# Designing a minibinder against ribonuclease VapC

A helical histidine on ribonuclease VapC from Oxalobacteraceae sits among three aromatic side chains from the second helix of the starting 63-residue minibinder. The binder's first helix crosses a neighboring hydrophobic patch bordered by acidic residues. All structures and outcomes here are computed predictions, and none comes from an experiment.

Target sequence, possibly one domain of the protein: MALILFDTNIFIDMLNGVHAATVELGHYDEPAISVITYMELRSGEISHPSDKPILDAVLSEFTVLQLDPQIVEYSIAIRGSGLVTPPKIKLPDAIIAATALSYGIPLVTRNTRDFTSARIAIHVPYDYDSNTGTTSNIQAPYSVPTTAGDPPLPRIP

Starting binder: MKLSKEEREELIVLVLIKYFKGEKGISKKAFLEEYKKYYEAQGKDWDAFLKRLEKSDGFRLDD

The predicted pose of the binder on its target:
């Protein structure tokens, strides 16, 4: 079974009652997050203690992917490239992208713009308009290619 | 013990129902009517899901 990496914003959407996010978070056999996402979510519990039981339930079967030397080097490259050539990418996002790149797995996120420079596969499960509270453009869940002839996800050596 | 993805989704939904009822006054029925739309959009069996929820620790749709 293949891992799939979730961005922090999908969890925030679930906590705000966005059901498309909740369905997406519960769909995959091998869901994962970066340790950076884990830190962001758990630190948010300090200001919002009622999030803890929800996050405990959601994260109970998530793999938390730690930093390693390859992820560190990819993070440096991705962050540094964004500093020179727009769009700029914040270091936490660079680390999340580097994690996806290192594992050769897609990133589930609503926000493609922050990750365009990272050259990773992106899955956008829905659009969300916070002004109207509406969800649109709901997509089928990500599927791993089913034939030997399917091209693999992009990798940067 | 590892939960299946179906069991994980059930746990998430039960915790969210409790949270939104307490924090936002959203009834279990209202939550589930809206959640059904998104659940079925994924090609999943709502009646089977609902039966599993009803078997969970004292969960009751009508009360």
């Amino acid at each position: 079974m293949a891992l799939i990496l979730f961005d922090t914003n999908i969890f925030i959407d679930m906590l705000n009652g966005v059901h498309a996010a909740t369905v997406e978070l519960g769909h995959y056999d091998e869901p994962a997050i970066s340790v950076i996402t884990y830190m962001e979510l758990r630190s948010g519990e300090i200001s919002h203690p009622s999030d803890k039981p929800i996050l405990d339930a959601v994260l109970s079967e998530f793999t938390v992917l730690q930093l390693d030397p390859q992820i560190v080097e990819y993070s440096i490259a991705i962050r540094g490239s964004g500093l020179v050539t727009p769009p700029k990418i914040k270091l936490p996002d660079a680390i999340i992208a580097a994690t996806a790149l290192s594992y050769g797995i897609p990133l589930v996120t609503r926000n493609t713009r922050d990750f365009t420079s990272a050259r990773i596969a992106i899955h956008v499960p829905y659009d969300y308009d916070s002004n109207t509270g509406t969800t649109s453009n709901i997509q089928a869940p990500y599927s791993v290619p089913t034939t030997a002839g399917d091209p693999p996800l992009p990798r940067i050596p | 013990m590892k939960l299946s993805k179906e069991e994980r989704e059930e746990l998430i939904v039960l915790v969210l129902i409790k949270y939104f009822k307490g924090e936002k006054g959203i009834s279990k029925k209202a939550f589930l009517e809206e959640y059904k739309k998104y659940y079925e959009a994924q090609g999943k069996d709502w009646d089977a899901f609902l039966k599993r929820l009803e078997k969970s620790d004292g969960f009751r749709l009508d009360d």

Each variant is made from the best design so far, called the parent sequence, and its mutations are kept only where stated. Residues belong to the binder unless marked as the target's.

## The two contact helices

The first variant combines K5E, I12V and K44R. Lys5 lies along target His27, Tyr28 and Asp29, Ile12 rests on target Val58, and Lys44 grazes target Val23 and His27. Predicted affinity decreases sharply, with no reliable binding pose. Repulsion between Glu5 and target Asp29 is one plausible cause.

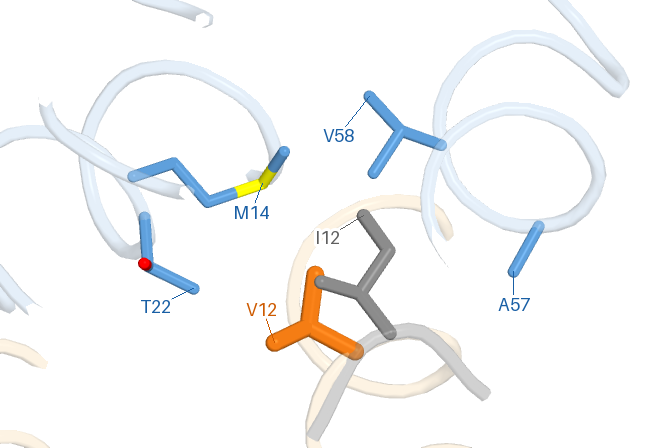
I12V near target Met14, Thr22, Ala57 and Val58, with the old side chain gray, the new one orange and target residues blue. The close-ups each come from a single predicted structure, whose polar contacts are dashed; the text counts only contacts that most of the models share.

E9D shortens a side chain that skims target Val23 and Gly26, while Y38R replaces a ring against target His19, Ala20, Thr135 and Ile138. The pair is predicted to be strongly deleterious. The binder's placement becomes uncertain, perhaps because arginine brings charge into a partly nonpolar spot.

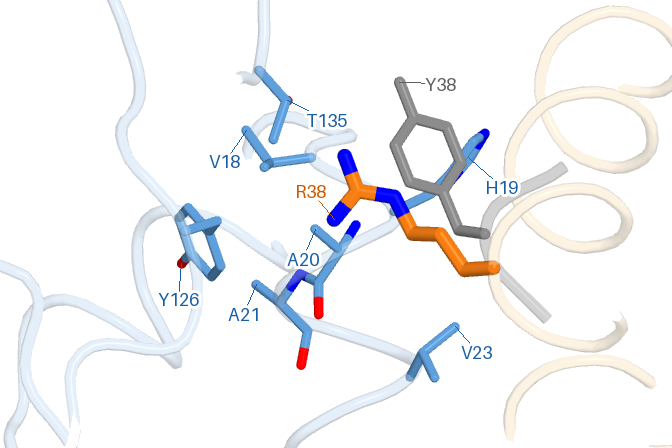
Y38R beside target His19, Ala20, Val23 and Thr135.

F31L and Y35A remove two helix 2 rings that touch target His19, with Tyr35 also covering target Thr22 and Val23. They are predicted to impair binding severely. No dependable pose remains, suggesting that the smaller side chains cover too little of this target helix.

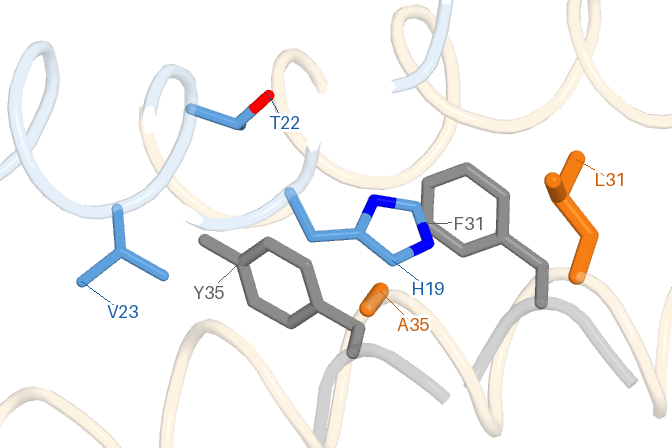
Y35A and F31L opposite target His19, Thr22 and Val23.

Y35F removes the hydroxyl from that same Tyr35, and Y38A removes the ring reaching target His19, Ala20, Thr135 and Ile138. Predicted affinity increases greatly, and both mutations enter the parent sequence. Phe35 keeps the tyrosine's packing partners, while Ala38 retains target His19. Tyr39 now meets target Val23, Ala41 meets target Ile138, and Gln42 hydrogen-bonds to the backbone of target Ala20, although Glu34 and Gln42 lose some packing. Less bulk may let helix 2 settle more snugly, but neither mutation is tested alone.

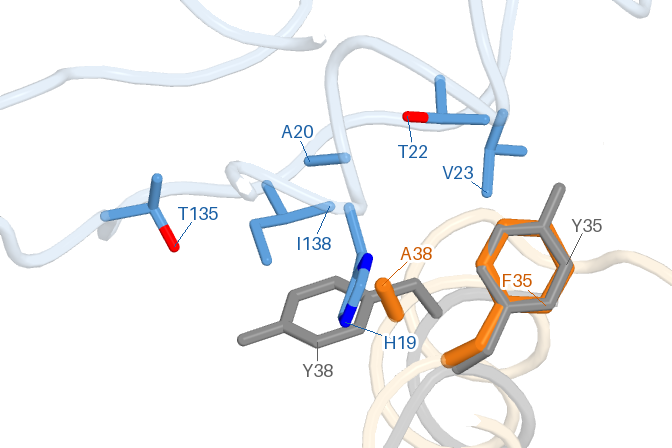
Y38A and Y35F with target His19, Ala20, Thr22, Val23 and Ile138.

## The acidic edge

K2H, K5S and R8A alter the basic N-terminal region. Lys2 touches target Glu61, Lys5 forms a salt bridge with target Asp29, and Arg8 hydrogen-bonds to the target backbone at Leu25, Tyr28 and Val58. The set is predicted to be highly deleterious and gives no trustworthy pose. Losing both complementary charge and arginine's hydrogen bonds probably contributes.

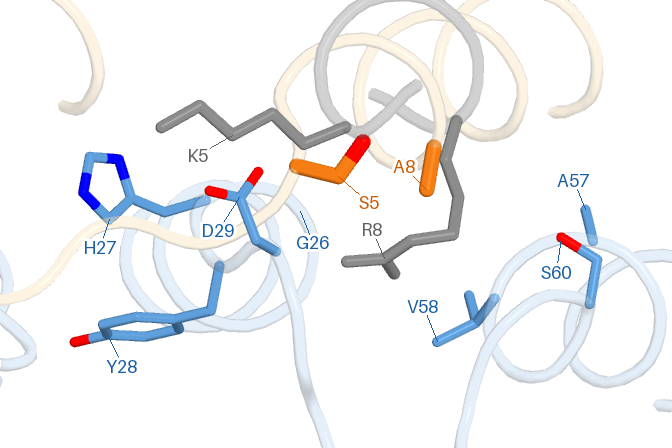
R8A and K5S near target His27, Tyr28, Asp29 and Val58.

Another variant carries K5R, E9D, E34N and F35L. Lys5 pairs with target Asp29, Glu9 and Glu34 brush target Gly26 and His19 respectively, and Phe35 covers target His19, Thr22 and Val23. A large decrease in predicted affinity follows, with the pose unresolved. Since K5R preserves charge, the missing ring is a likelier cause, though the other mutations may share the blame.

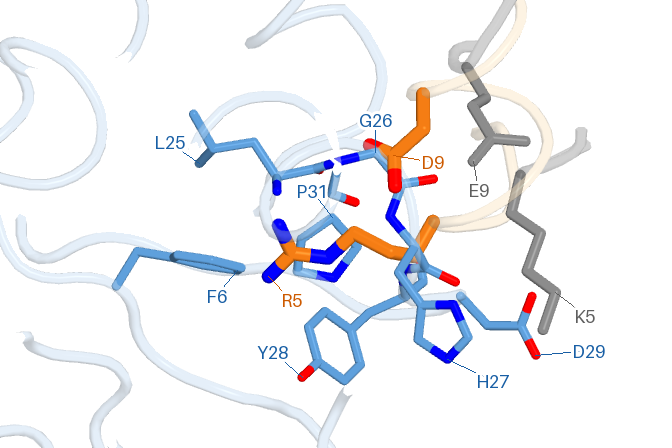
K5R and E9D beside target Val23, Gly26, His27 and Asp29.

K2E, R8Y, F35M and Y39Q replace two basic residues touching target Glu61 and two aromatics touching target Val23. Together they are predicted to impair binding greatly. No clear complex emerges, and the likely costs include Arg8's backbone hydrogen bonds and the flat packing surfaces of helix 2.

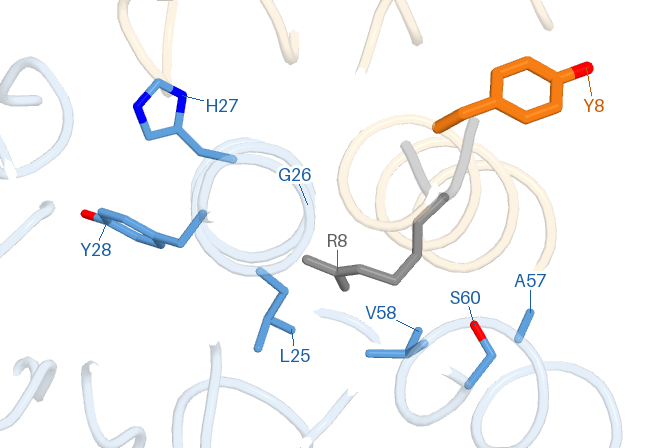
R8Y near target Leu25, Tyr28 and Val58.

## The hydrophobic center and its borders

L16Q places an amide where leucine meets target Met14, Thr22 and Ile54. It comes with F31L and E34D, both beside target His19, and K44E, replacing a lysine hydrogen-bonded to target His27. Predicted affinity decreases steeply, and the binder has no settled position. Burying a polar group in the hydrophobic patch could explain part of the loss.

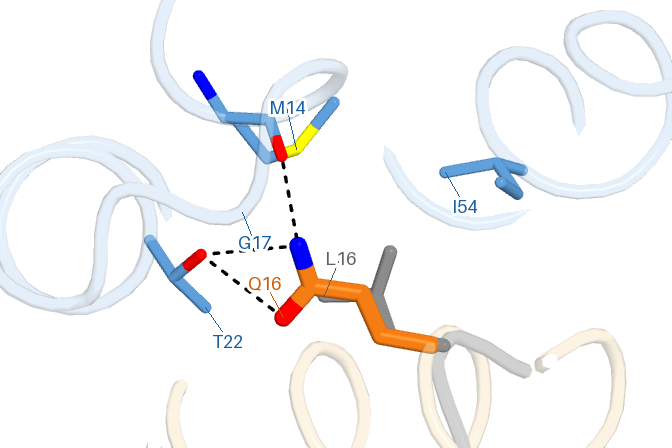
L16Q among target Met14, Gly17, Thr22 and Ile54.

K2R, K5R, V15L and I17M each preserve chemical character. The lysines contact target Glu61 and Asp29, Val15 sits against target Pro53, Ile54 and Ala57, and Ile17 has no lasting target contact. The combination is predicted to be deleterious. Arg5 keeps the salt bridge and adds a backbone hydrogen bond to target His27, and Tyr19 bonds to target Asp51. However, Arg2 and Leu15 make only glancing contacts, which may outweigh those gains in this sequence.

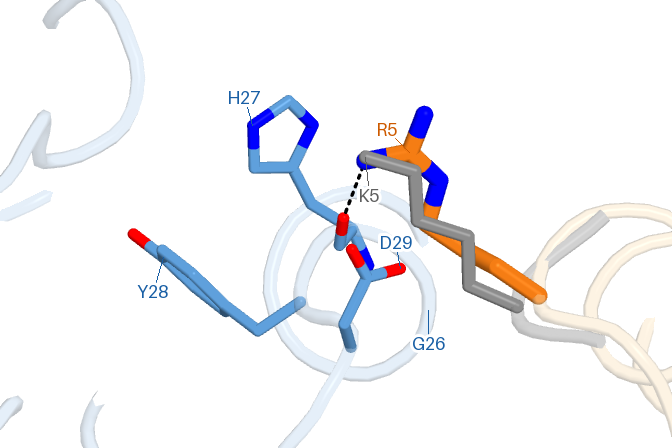
K5R alongside target Gly26, His27, Tyr28 and Asp29.

K5R next appears with L16M and Q42A. Lys5 pairs with target Asp29, Leu16 occupies the hydrophobic patch, and Gln42 bonds to target Ala20 while touching target Val23 and Ile138. This variant is predicted to improve binding and becomes the parent sequence. Arg5 again adds its bond to target His27, Met16 retains target Met14 and Ile54, and Ala42 only skims the surface. The added hydrogen bond may help, but the preceding variant has it too, so the accompanying mutations appear to matter.

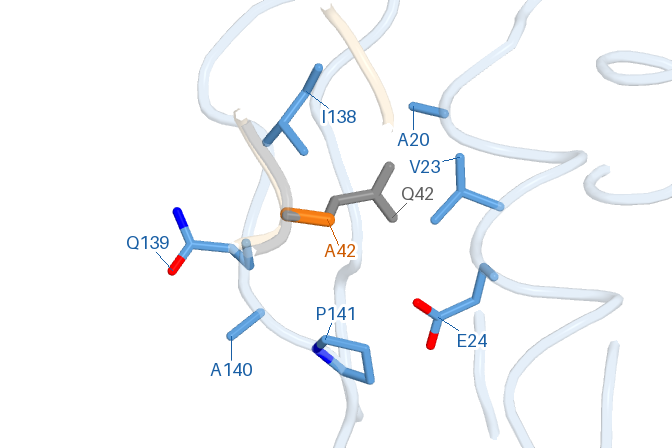
Q42A near target Ala20, Val23, Ile138 and Pro141.

R5Q, F20L, A42V and K44D are spread around the rim. Arg5 pairs with target Asp29, Phe20 lies over target Gly17, Ala42 grazes target Val23 and Ile138, and Lys44 bonds to target His27. The predicted effect is strongly deleterious, with no credible pose. Removing two positive charges and adding a negative one probably suits the acidic edge poorly.

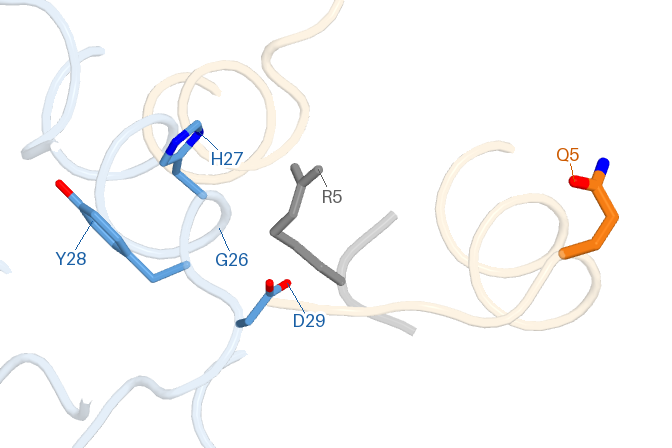
R5Q beside target His27, Tyr28 and Asp29.

L3F, R8A, M16Q and F31Y involve both helices and the N-terminal loop. Leu3 and Arg8 contact target Glu61, Met16 meets target Met14 and Ile54, and Phe31 meets target His19. Predicted affinity decreases markedly, leaving the geometry uncertain. Ala8 and Gln16 each recur from earlier losses, which casts suspicion on them without isolating either.

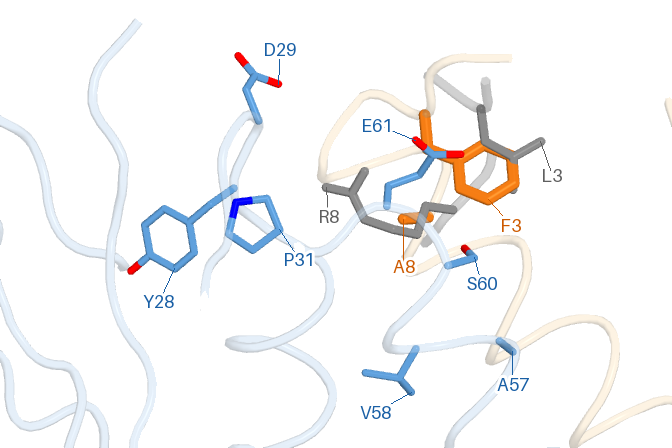
R8A and L3F near target Tyr28, Pro31 and Glu61.

I12F, V15L and Y19K run along one face of helix 1, joined by A41G on helix 2. Ile12 touches target Ala57 and Val58; Val15, target Pro53, Ile54 and Ala57; Tyr19, target Ser50 and Ile54; and Ala41, target Ile138. The set is predicted to be beneficial, and all four are carried forward.

Phe12 spans target Leu25, Gly26, Val58, Glu61 and Phe62. Lys19 lies against target Leu15 and Ile54 and forms a salt bridge with target Asp51. Lys2 gains hydrogen bonds to the target backbone, and Arg8 a salt bridge with target Glu61. Binder Leu15 keeps only target Ala57, while Leu11 and Gly41 hardly reach the target. A ring filling the space between two target helices, together with new charge pairs, plausibly outweighs the lost packing.

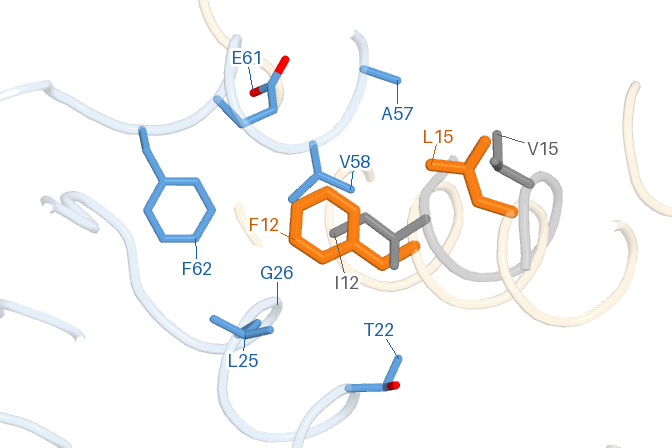
I12F and V15L against target Leu25, Gly26, Ala57, Val58 and Phe62.

## The groove and the supporting scaffold

R5F, E9R, E34M and A42D redistribute charge. Arg5 bonds to the backbone of target His27, Glu9 rests on target Gly26, and Glu34 and Ala42 make only faint contacts. They are predicted to impair binding severely, and no pose is well defined. Phenylalanine's inability to replace arginine's hydrogen bond may be one reason.

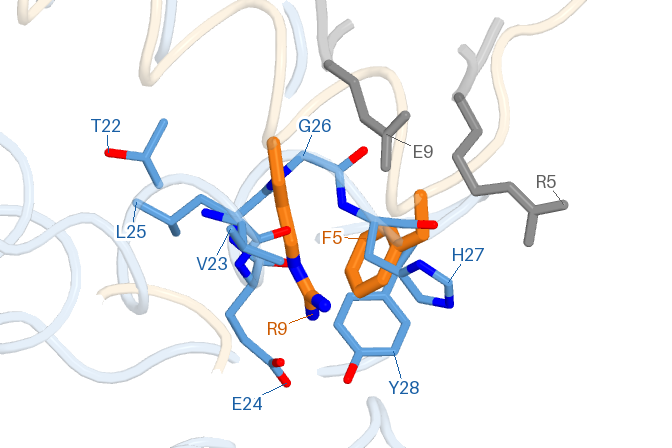
R5F and E9R near target Gly26, His27 and Tyr28.

R5Q, F12M, E34R and F35M change the arginine at target His27, the ring beside target Val58, and two neighbors of target His19. Predicted affinity decreases greatly, without a convincing pose. Flexible methionines may be poor substitutes for broad, rigid rings at these positions.

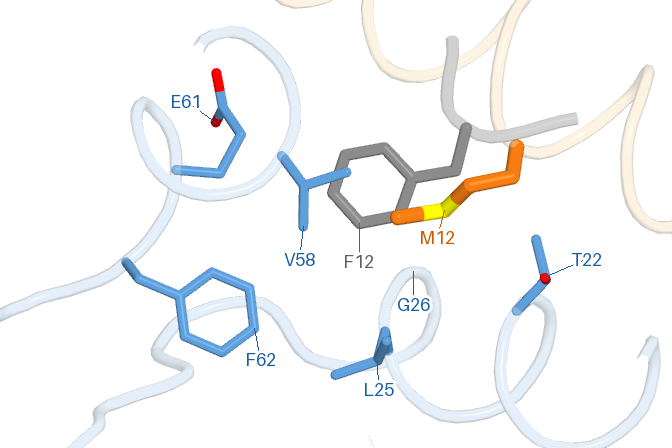
F12M among target Leu25, Gly26, Val58 and Phe62.

K2R is combined with V13A and F49L. Lys2 hydrogen-bonds to target Thr63 and the backbone of target Glu61 and Phe62, Val13 brushes target Thr22, and Phe49 in helix 3 has no persistent target contact. The variant is predicted to be highly deleterious and cannot be placed reliably. Arginine may not fit lysine's bonding geometry, or the smaller hydrophobic residues may weaken the binder's fold.

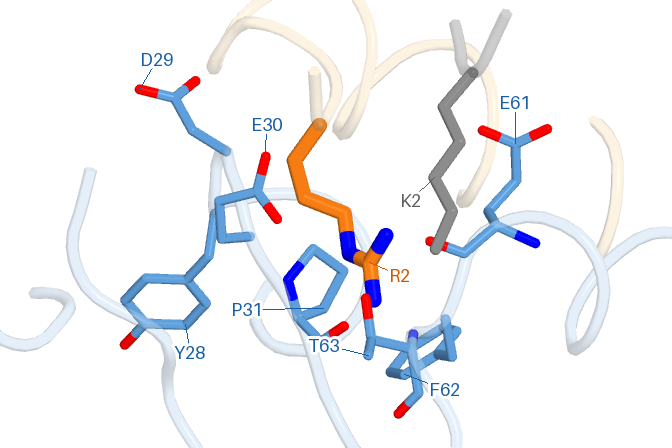
K2R beside target Glu30, Glu61, Phe62 and Thr63.

E10A, L11Y, F49L and L53I lie mostly outside the interface, with only Leu11 grazing target Ala57. Predicted affinity decreases sharply. Tyr11 now rests against target Ala57, but Lys2 loses its hydrogen bonds to the target backbone. Contacts at the mutated positions do not explain the loss, which might arise from altered packing within the binder.

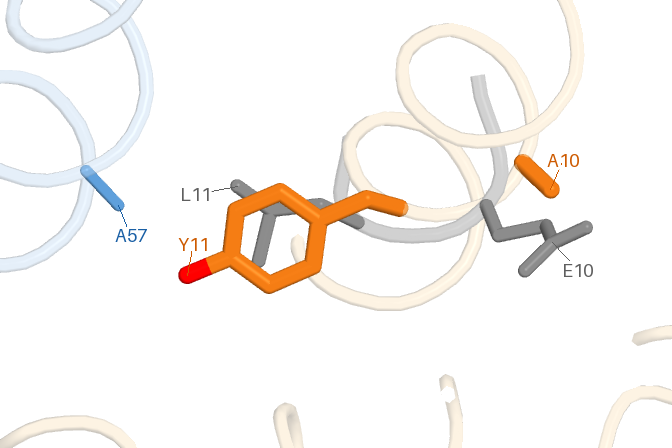
L11Y and E10A with target Ala57.

F12L shrinks the ring between target Leu25 and Val58, and F20P replaces the one over target Asn16 and Gly17. The pair is predicted to impair binding greatly, with no reliable pose. Leucine may underfill the groove, and proline may distort helix 1.

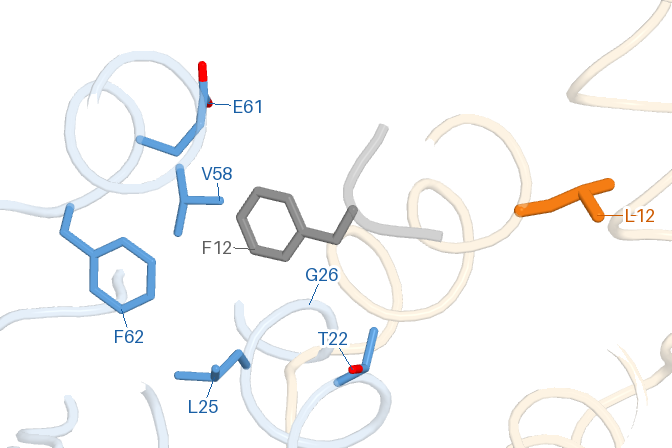
F12L near target Leu25, Gly26, Val58 and Phe62.

## The whole interface

The best design carries K5R, I12F, V15L, L16M, Y19K, Y35F, Y38A, A41G and Q42A. Its interface is confidently modelled, and it is predicted to bind far better than the starting binder.

Final binder: MKLSREEREELFVLLMIKKFKGEKGISKKAFLEEFKKAYEGAGKDWDAFLKRLEKSDGFRLDD

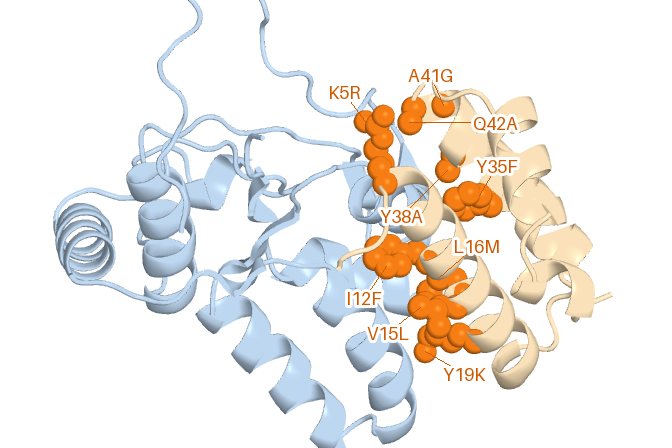
The final complex, with the target pale blue, the binder pale orange and side chains that differ from the start as orange spheres.

Along helix 1, the predictions favor an aromatic ring at position 12 between target Leu25 and Val58, a nonpolar chain at 16 against target Met14 and Ile54, and lysine at 19 reaching target Asp51. At the acidic edge, they favor Lys2, Arg5 and Arg8, which combine positive charge with hydrogen bonds to the target backbone. Around target His19 and Val23, they favor rings at 31, 35 and 39 beside a small residue at 38, with Lys44 reaching target His27.

The predictions disfavor stripping those positive charges, putting a polar group at 16, replacing the rings at 12, 20, 31 or 35 with nonaromatic side chains, and disturbing the hydrophobic residues of helix 3. Every variant changes several positions, so each preference is an inference from combined mutations.